# Nanobody mutations against an L,D-transpeptidase-like protein

The target is an L,D-transpeptidase-like protein from Pseudomonadota.

Target sequence: MLAVLLAACSPLQSSSTRTPTIVDAPVSPGRADAILVEKGQRRLSLLQGGRVLKSYKVSLGRNPVGDKLEEGDGRTPEGDYFIDWRKPNSAYYKALHVSYPHRSDYYDAREAGRSPGGAIMIHGLPNKRPNATWMRNIDWTEGCIAVTNTEMDEIWRSVRDGTPIRIVP

Starting nanobody (VHH), numbered sequentially rather than by an antibody scheme: EVQLVESGGGLVQPGGSLRLSCAASGFTFDNYVDSWVRQAPGKGLEWIGRIDSDGDTSYNPSLKSLVTISRDNSKNTLYLQMNSLRAEDTATYYCARVDQDGDSGTYIWGQGTTVTVSS

The two are predicted to dock like this:
């Protein structure tokens, strides 16, 4: 039983039994080998060997239907990407960078004279509003995939750079 | 105006080594994350690794013993050293660059250089 320090970030309601003691069990560090984001379900799942380790409710971009085509469209991209780097000190707590745009999207947008956008992240809440958990109930980003800060800590530990991520409708 | 150009690809025998280069030009910011990515024929993109503005690297664990990423800031050039090459390393290799500090967020891609590992 590892009462990990991260779980202590919200100690006030760690009361007695139970709350989700199994949910509090640590997801092994670096053990997710894939991420699946199901936009219609507003769900991000950490996977290992095709098996779901844990799932999280997510907020998407303010225009959540349809694949991202250009900067400013408020859409969360769809397709196969990877987590290529990360920001431990983000304006949104912590962030994992998604490798959007695909190379093909980049060249398609460039040929059309458009910006495909970028800076698509999995991240926490705004630093100005770290306790605004109500935000998890709306799609408030410009295309990023947002969770609460506690959830972001769990995802941060479980996901290595290079981990594939699939984002589906 | 911004551009990344990969070079150094070609035919190499199994067991060989190759160093790829990625020359960057036209950039006006100085805090980058640079990445190498590859795509084998008929496959999706595979992340090889990255180097951040401080020179810290991170690698795909399955490739870590075979590759080294470095950067020469005086030449504005990113490198990928590959050793002990095998047929499955046959791919087009791309470099990519993004501003580490901003959220302006454009991810710039090179056009790629092809490596073929064949006896």
């Amino acid at each position: 039983m590892l009462a990990v320090l991260l779980a202590a970030c919200s100690p006030l309601q760690s009361s007695s039994t139970r709350t989700p003691t199994i949910v509090d069990a640590p997801v092994s560090p670096g053990r997710a080998d894939a991420i699946l984001v199901e936009k219609g379900q507003r769900r991000l799942s950490l996977l290992q060997g095709g098996r779901v380790l844990k799932s999280y409710k997510v907020s998407l971009g303010r225009n959540p239907v349809g694949d991202k085509l250009e900067e400013g469209d408020g859409r969360t991209p769809e397709g196969d990407y990877f987590i290529d780097w990360r920001k431990p000190n983000s304006a949104y707590y912590k962030a994992l960078h998604v490798s959007y745009p695909h190379r093909s999207d980049y060249y398609d947008a460039r040929e059309a004279g458009r910006s495909p956008g970028g800076a698509i992240m999995i991240h926490g809440l705004p630093n100005k509003r770290p306790n605004a958990t109500w935000m998890r109930n709306i799609d408030w980003t410009e295309g990023c995939i947002a969770v609460t800060n506690t959830e972001m800590d769990e995802i941060w530990r479980s996901v290595r750079d290079g981990t594939p991520i699939r984002i589906v409708p | 105006e911004v551009q990344l150009v990969e070079s150094g690809g070609g035919l190499v025998q199994p067991g060989g080594s190759l160093r790829l280069s990625c020359a960057a030009s036209g950039f006006t910011f100085d805090n980058y994350v640079d990445s190498w990515v590859r795509q084998a024929p008929g496959k999706g993109l595979e992340w090889i690794g990255r180097i951040d503005s401080d020179g810290d690297t991170s690698y795909n664990p399955s490739l870590k013993s075979l590759v080294t990423i470095s950067r020469d800031n005086s030449k504005n050039t990113l490198y990928l050293q590959m050793n002990s090459l095998r047929a499955e390393d046959t791919a087009t290799y791309y470099c990519a660059r993004v501003d580490q500090d901003g959220d302006s967020g454009t991810y710039i891609w090179g056009q790629g250089t092809t490596v073929t590992v064949s006896s």

All structures and outcomes here are predictions from a structural model, plausible but untested by experiment.

## Arg50→Leu

Relative to the starting design, Arg50→Leu makes the predicted interaction with the target much weaker. Arg50, in the binder's CDR2, forms a salt bridge with target Asp161 and lies against target Trp85. Leucine cannot pair with the acid, which may explain the loss, although the mutant cannot be placed reliably on the target and its contacts are unknown. The starting sequence remains the working design.

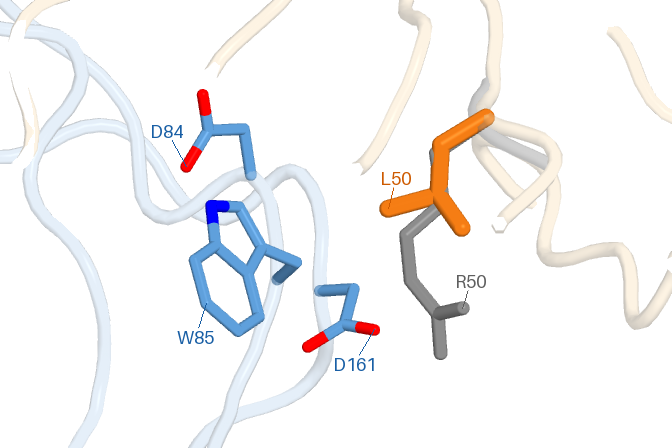
Arg50→Leu overlaid on the earlier design's pose, with the old side chain in gray, the new one in orange, and target Asp84, Trp85 and Asp161 in blue. Only one of the repeated predictions is pictured each time, with dashes for its possible hydrogen bonds; the text goes by what most predictions agree on, which may be fewer bonds.

## Gln100→Thr

The predicted effect of Gln100→Thr on binding is positive. Both side chains at this CDR3 position rest against target Trp85. Elsewhere, binder Arg50 loses its contact with that tryptophan, and binder Gln111 loses a backbone hydrogen bond to target Arg103. No new contact explains the gain, but the shorter, less flexible threonine may settle beside the ring more easily. Thr100 is carried forward.

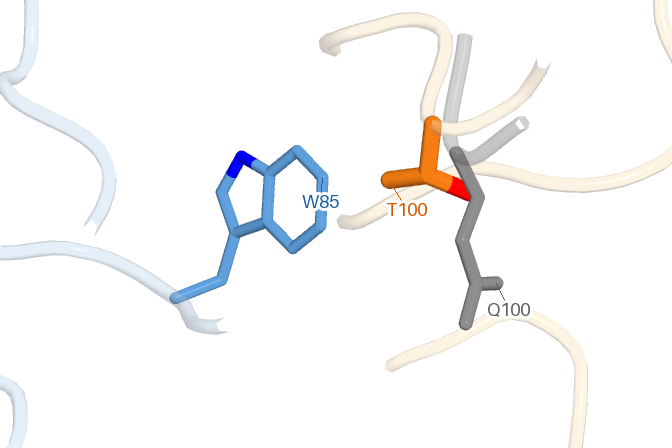
Gln100→Thr beside target Trp85.

## Gly105→Tyr + Tyr107→Lys

In this binder, Gly105→Tyr + Tyr107→Lys is expected to reduce binding sharply. In CDR3, Gly105 only grazes target Gly118 and Ala119, whereas the new tyrosine meets target Trp85, Lys87, Ala119 and Met121 and hydrogen-bonds to the lysine. Binder Tyr107 hydrogen-bonds to target Asp84 and lies against target His97, Ser99 and Pro101. Lysine in its place forms a salt bridge with Asp84, bonds to the Ser99 backbone and still touches Pro101, but leaves His97.

Nearby, binder Ile108 parts from target Tyr106, and binder Trp109 and Gly110 lose their backbone hydrogen bonds to the target's own Tyr107. These losses may outweigh the new contacts, though neither mutation can be blamed alone. Both are dropped.

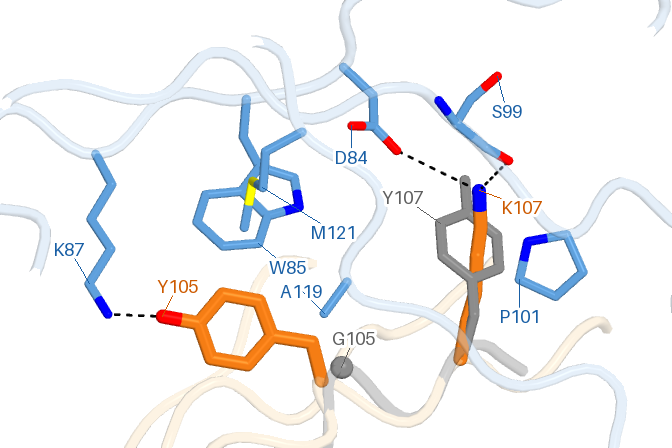
Gly105→Tyr + Tyr107→Lys among target Asp84, Trp85, Lys87, Ser99, Pro101, Ala119 and Met121.

## Gly105→Ser

If Gly105→Ser is introduced, the prediction is impaired binding. Glycine's faint contact with target Gly118 and Ala119 gives way to a serine with no lasting partner, and binder Val37 loses touch with target Phe82. The loop may need glycine's small size or backbone freedom here. The working design keeps Gly105.

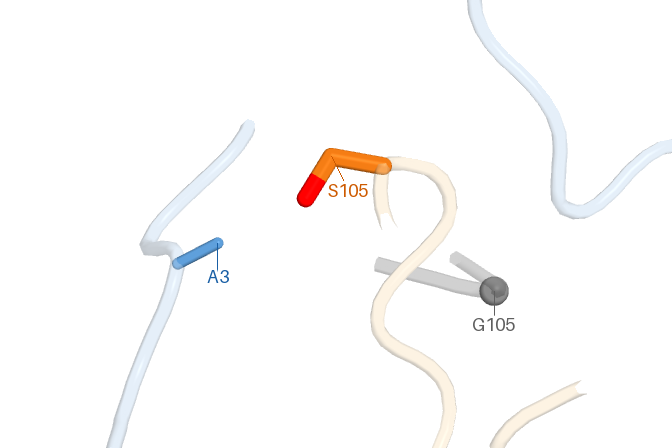
Gly105→Ser, with the old binder overlaid on the new pose and target Ala3 drawn.

## Ser58→Gly

With Ser58→Gly, the binder is predicted to grip the target about as well as the working design does. Ser58, in CDR2, only brushes target Asp161, and glycine makes no stable contact. Binder Val37 again parts from target Phe82. The serine side chain seems to contribute little, and the mutation is not adopted.

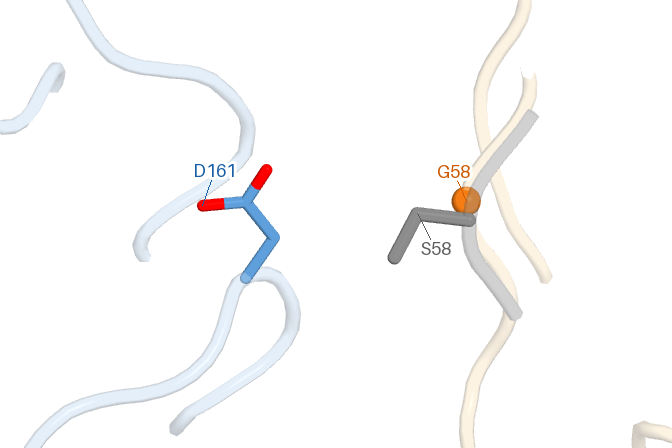
Ser58→Gly near target Asp161.

## Asp103→Ile

Relative to the working design, Asp103→Ile makes the modelled interaction neither stronger nor weaker. Either residue at this CDR3 position has only marginal contact with target Ala119. Since an acid and a hydrophobic side chain fare alike, the position probably lies at the edge of the interface. Asp103 stays.

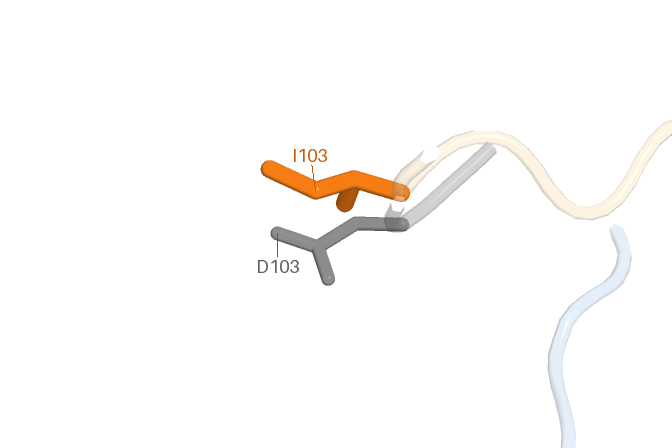
Asp103→Ile, with no target residue close enough to draw.

## Val33→Ile + Val98→Lys

The computed effect of Val33→Ile + Val98→Lys on binding is strongly negative. Binder Val33, in CDR1, and Val98, in CDR3, both sit against target Trp85. The mutant has no dependable binding orientation, so its contacts cannot be read. Larger side chains, one of them charged, may crowd the tryptophan, but their separate effects are unresolved. Both valines remain.

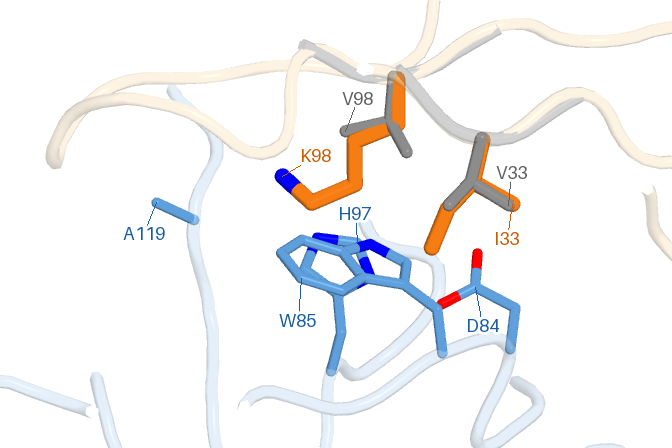
Val33→Ile + Val98→Lys overlaid on the earlier design's pose, with target Asp84, Trp85, His97 and Ala119.

## Thr100→Leu

In this binder, Thr100→Leu greatly reduces predicted binding. Leucine touches target Trp85 just as threonine does, so the contacts do not explain the drop. The site may favor a compact, polar residue over a larger hydrophobic one, even beside an aromatic ring. Thr100 is retained.

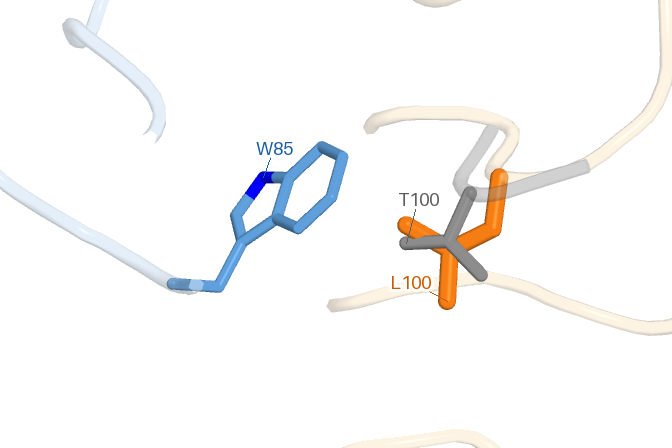
Thr100→Leu beside target Trp85.

## Gly102→Ser

If Gly102→Ser is introduced, binding is expected to improve. Gly102, in CDR3, skims target Lys87, while serine has no persistent contact with the target. The contact between binder Val37 and target Phe82 also disappears. Neither change accounts for the gain, though serine might restrict the loop to a more favorable shape. Ser102 joins Thr100 in the working design.

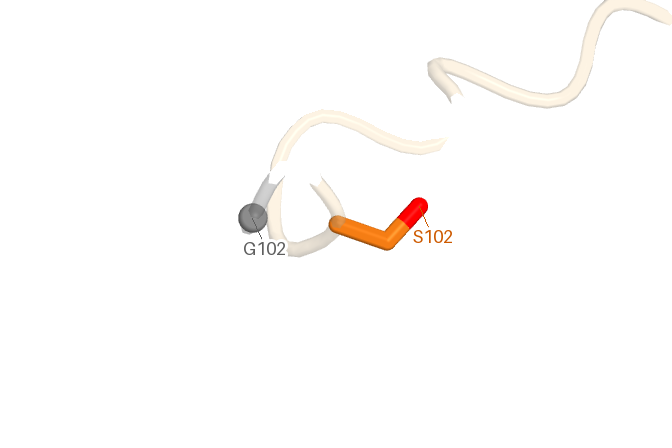
Gly102→Ser, with no target residue near enough to show.

## Thr100→Glu + Ser104→Asp

With Thr100→Glu + Ser104→Asp, the binder's predicted grip on the target is far worse. Glu100 still lies against target Trp85. Binder Ser104 lightly touches target Gly117, Gly118 and Ala119, while aspartate brushes only Ala119. Binder Val37 regains target Phe82.

Neither new acid finds a salt bridge, and adding unpaired charges to an already acidic CDR3 may be costly. The longer side chain at position 100 could also matter. The pair is discarded.

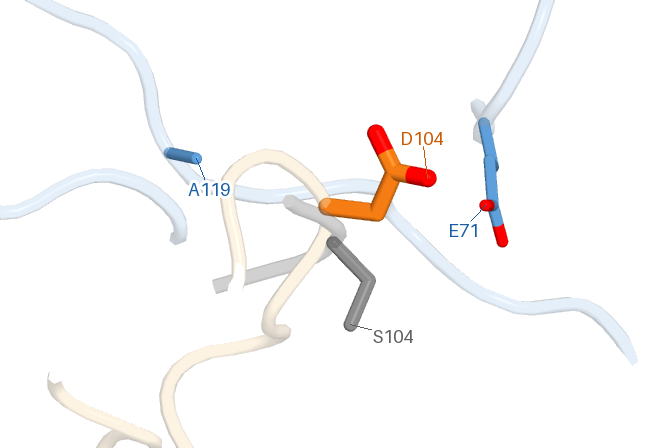
Ser104→Asp with target Glu71 and Ala119.

## Val33→Ile + Asp103→Glu

Relative to the working design, Val33→Ile + Asp103→Glu makes the computed interaction weaker. Ile33 keeps the contact with target Trp85, and Glu103, like aspartate, scarcely reaches target Ala119. Binder Val37 regains target Phe82, and binder Arg50 adds a hydrogen bond to the backbone of target Asp84, so the contacts offer no clear cause. Extra bulk beside Trp85 is one possibility, but neither mutation is tested alone. Neither is kept.

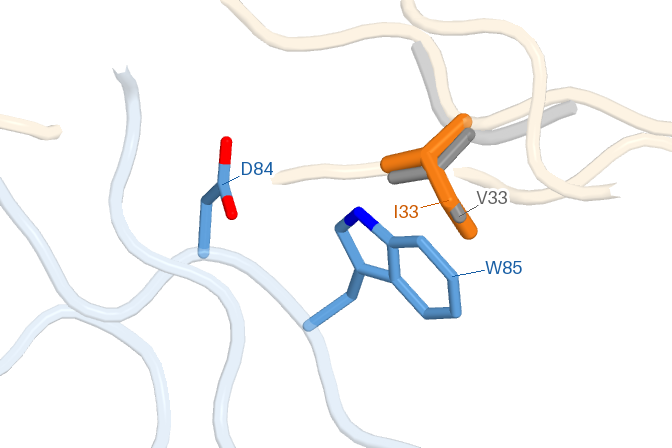
Val33→Ile with target Asp84 and Trp85.

## Val33→Thr

The effect of Val33→Thr on predicted binding is negative. Threonine still meets target Trp85, and binder Val37, Trp47 and Arg50 gain contacts with target Phe82, Asp84 and Trp85, respectively. Threonine has nearly the shape of valine but trades a methyl group for a hydroxyl, which suggests that this spot beside the ring prefers a nonpolar surface. Val33 stays.

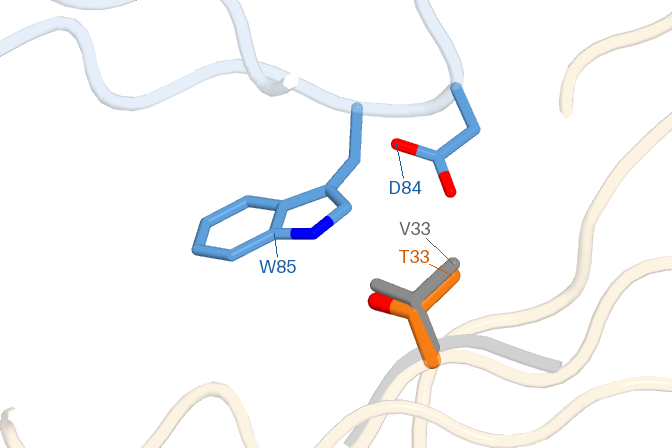
Val33→Thr with target Asp84 and Trp85.

## Ser58→Ala + Val98→Ser

In this binder, Ser58→Ala + Val98→Ser boosts modelled binding. Ala58 gives up serine's slight contact with target Asp161. Ser98 stays against target Trp85, as valine does, and adds a hydrogen bond to it. That bond is a plausible source of the gain, although the two mutations arrive together and neither can take sole credit. Both enter the working design.

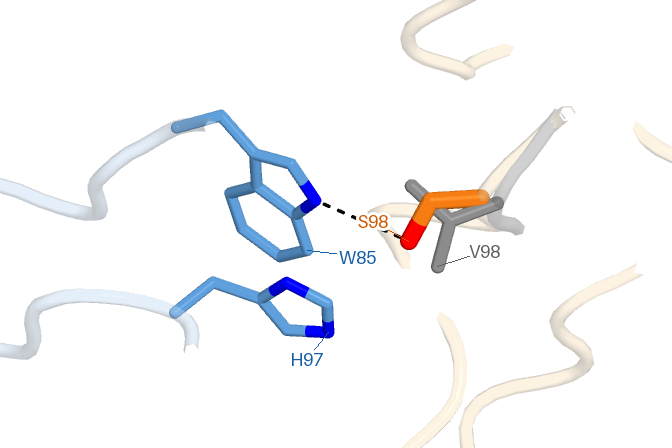
Val98→Ser with target Trp85 and His97.

## Tyr107→Phe

If Tyr107→Phe is introduced into the binder, binding is predicted to suffer. The ring still nestles against target His97, Ser99, Tyr100 and Pro101, but without the hydroxyl it cannot hydrogen-bond to target Asp84. Binder Leu45 also loses target His102. Binder Tyr94 gains a hydrogen bond to target Arg103, and binder Trp109 gains packing against target Tyr107, apparently without making up the difference. The hydroxyl therefore seems valuable, and the tyrosine is kept.

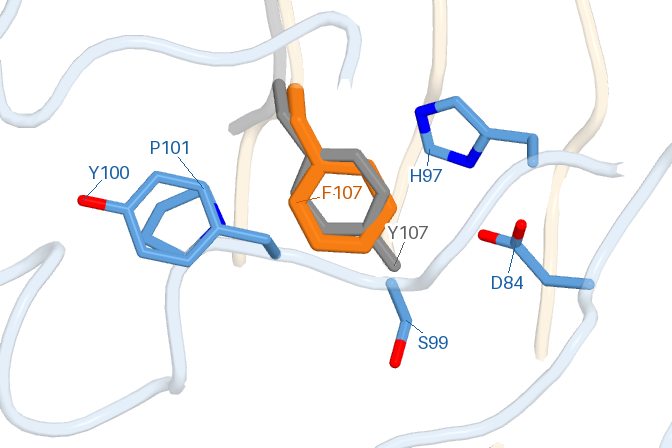
Tyr107→Phe among target Asp84, His97, Ser99, Tyr100 and Pro101.

## Asp54→Glu

With Asp54→Glu, the binder is expected to hold the target about as well as before. Neither acid at this CDR2 position makes a sustained contact with the target, which probably explains why a longer side chain of the same charge matters little. The working design keeps Asp54.

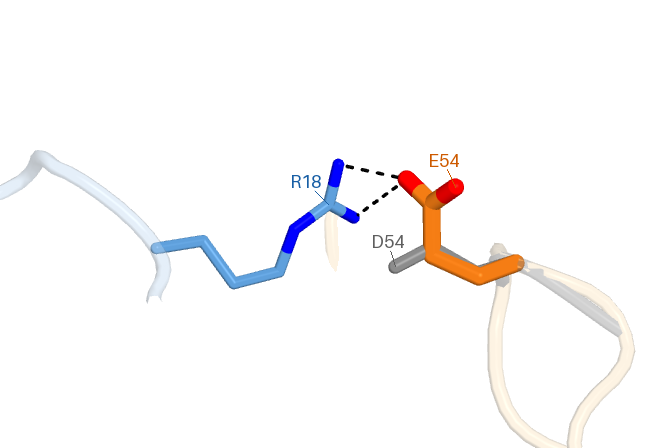
Asp54→Glu, with the old binder overlaid on the new pose and target Arg18 drawn.

## The resulting design

The best design overall carries Ser58→Ala + Val98→Ser + Gln100→Thr + Gly102→Ser. It is predicted to bind far better than the starting nanobody, and its interface is modelled with confidence.

Final sequence: EVQLVESGGGLVQPGGSLRLSCAASGFTFDNYVDSWVRQAPGKGLEWIGRIDSDGDTAYNPSLKSLVTISRDNSKNTLYLQMNSLRAEDTATYYCARSDTDSDSGTYIWGQGTTVTVSS

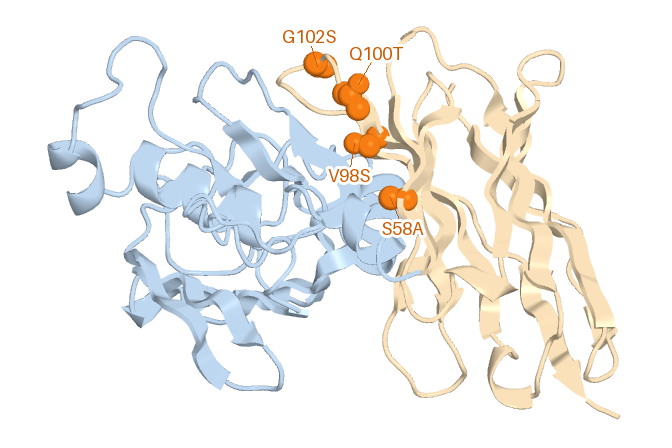
The whole final complex, with the target in pale blue, the binder in pale orange and the side chains that differ from the start as orange spheres.

## What this target wants from a binder

The predictions favor compact side chains around target Trp85: a nonpolar valine at binder position 33, threonine at 100, and a hydrogen-bonding serine at 98, the last tested only together with Ala58. They also favor specific partners for the target's acids. Binder Arg50 supplies a positive charge for target Asp161, while binder Tyr107 offers a hydroxyl to target Asp84 and a ring to target His97 and Ser99 through Pro101.

The framework carries much of the remaining modelled interface, although no mutation probes it. Hydrophobic Leu45 and Trp47 cover target Phe82, and Tyr94, Ile108 and Trp109 lie along helical target residues Arg103 and Tyr106. Binder residues 109 to 111 make backbone hydrogen bonds to target Tyr107.

Within CDR3, the predictions prefer serine at 102 and glycine at 105, perhaps for loop shape. Binder positions 54, 58 and 103 tolerate the single mutations tried. The changes to avoid are leucine at 50 or 100, threonine at 33 and loss of the hydroxyl at 107, along with combinations that add bulk or charge around target Trp85.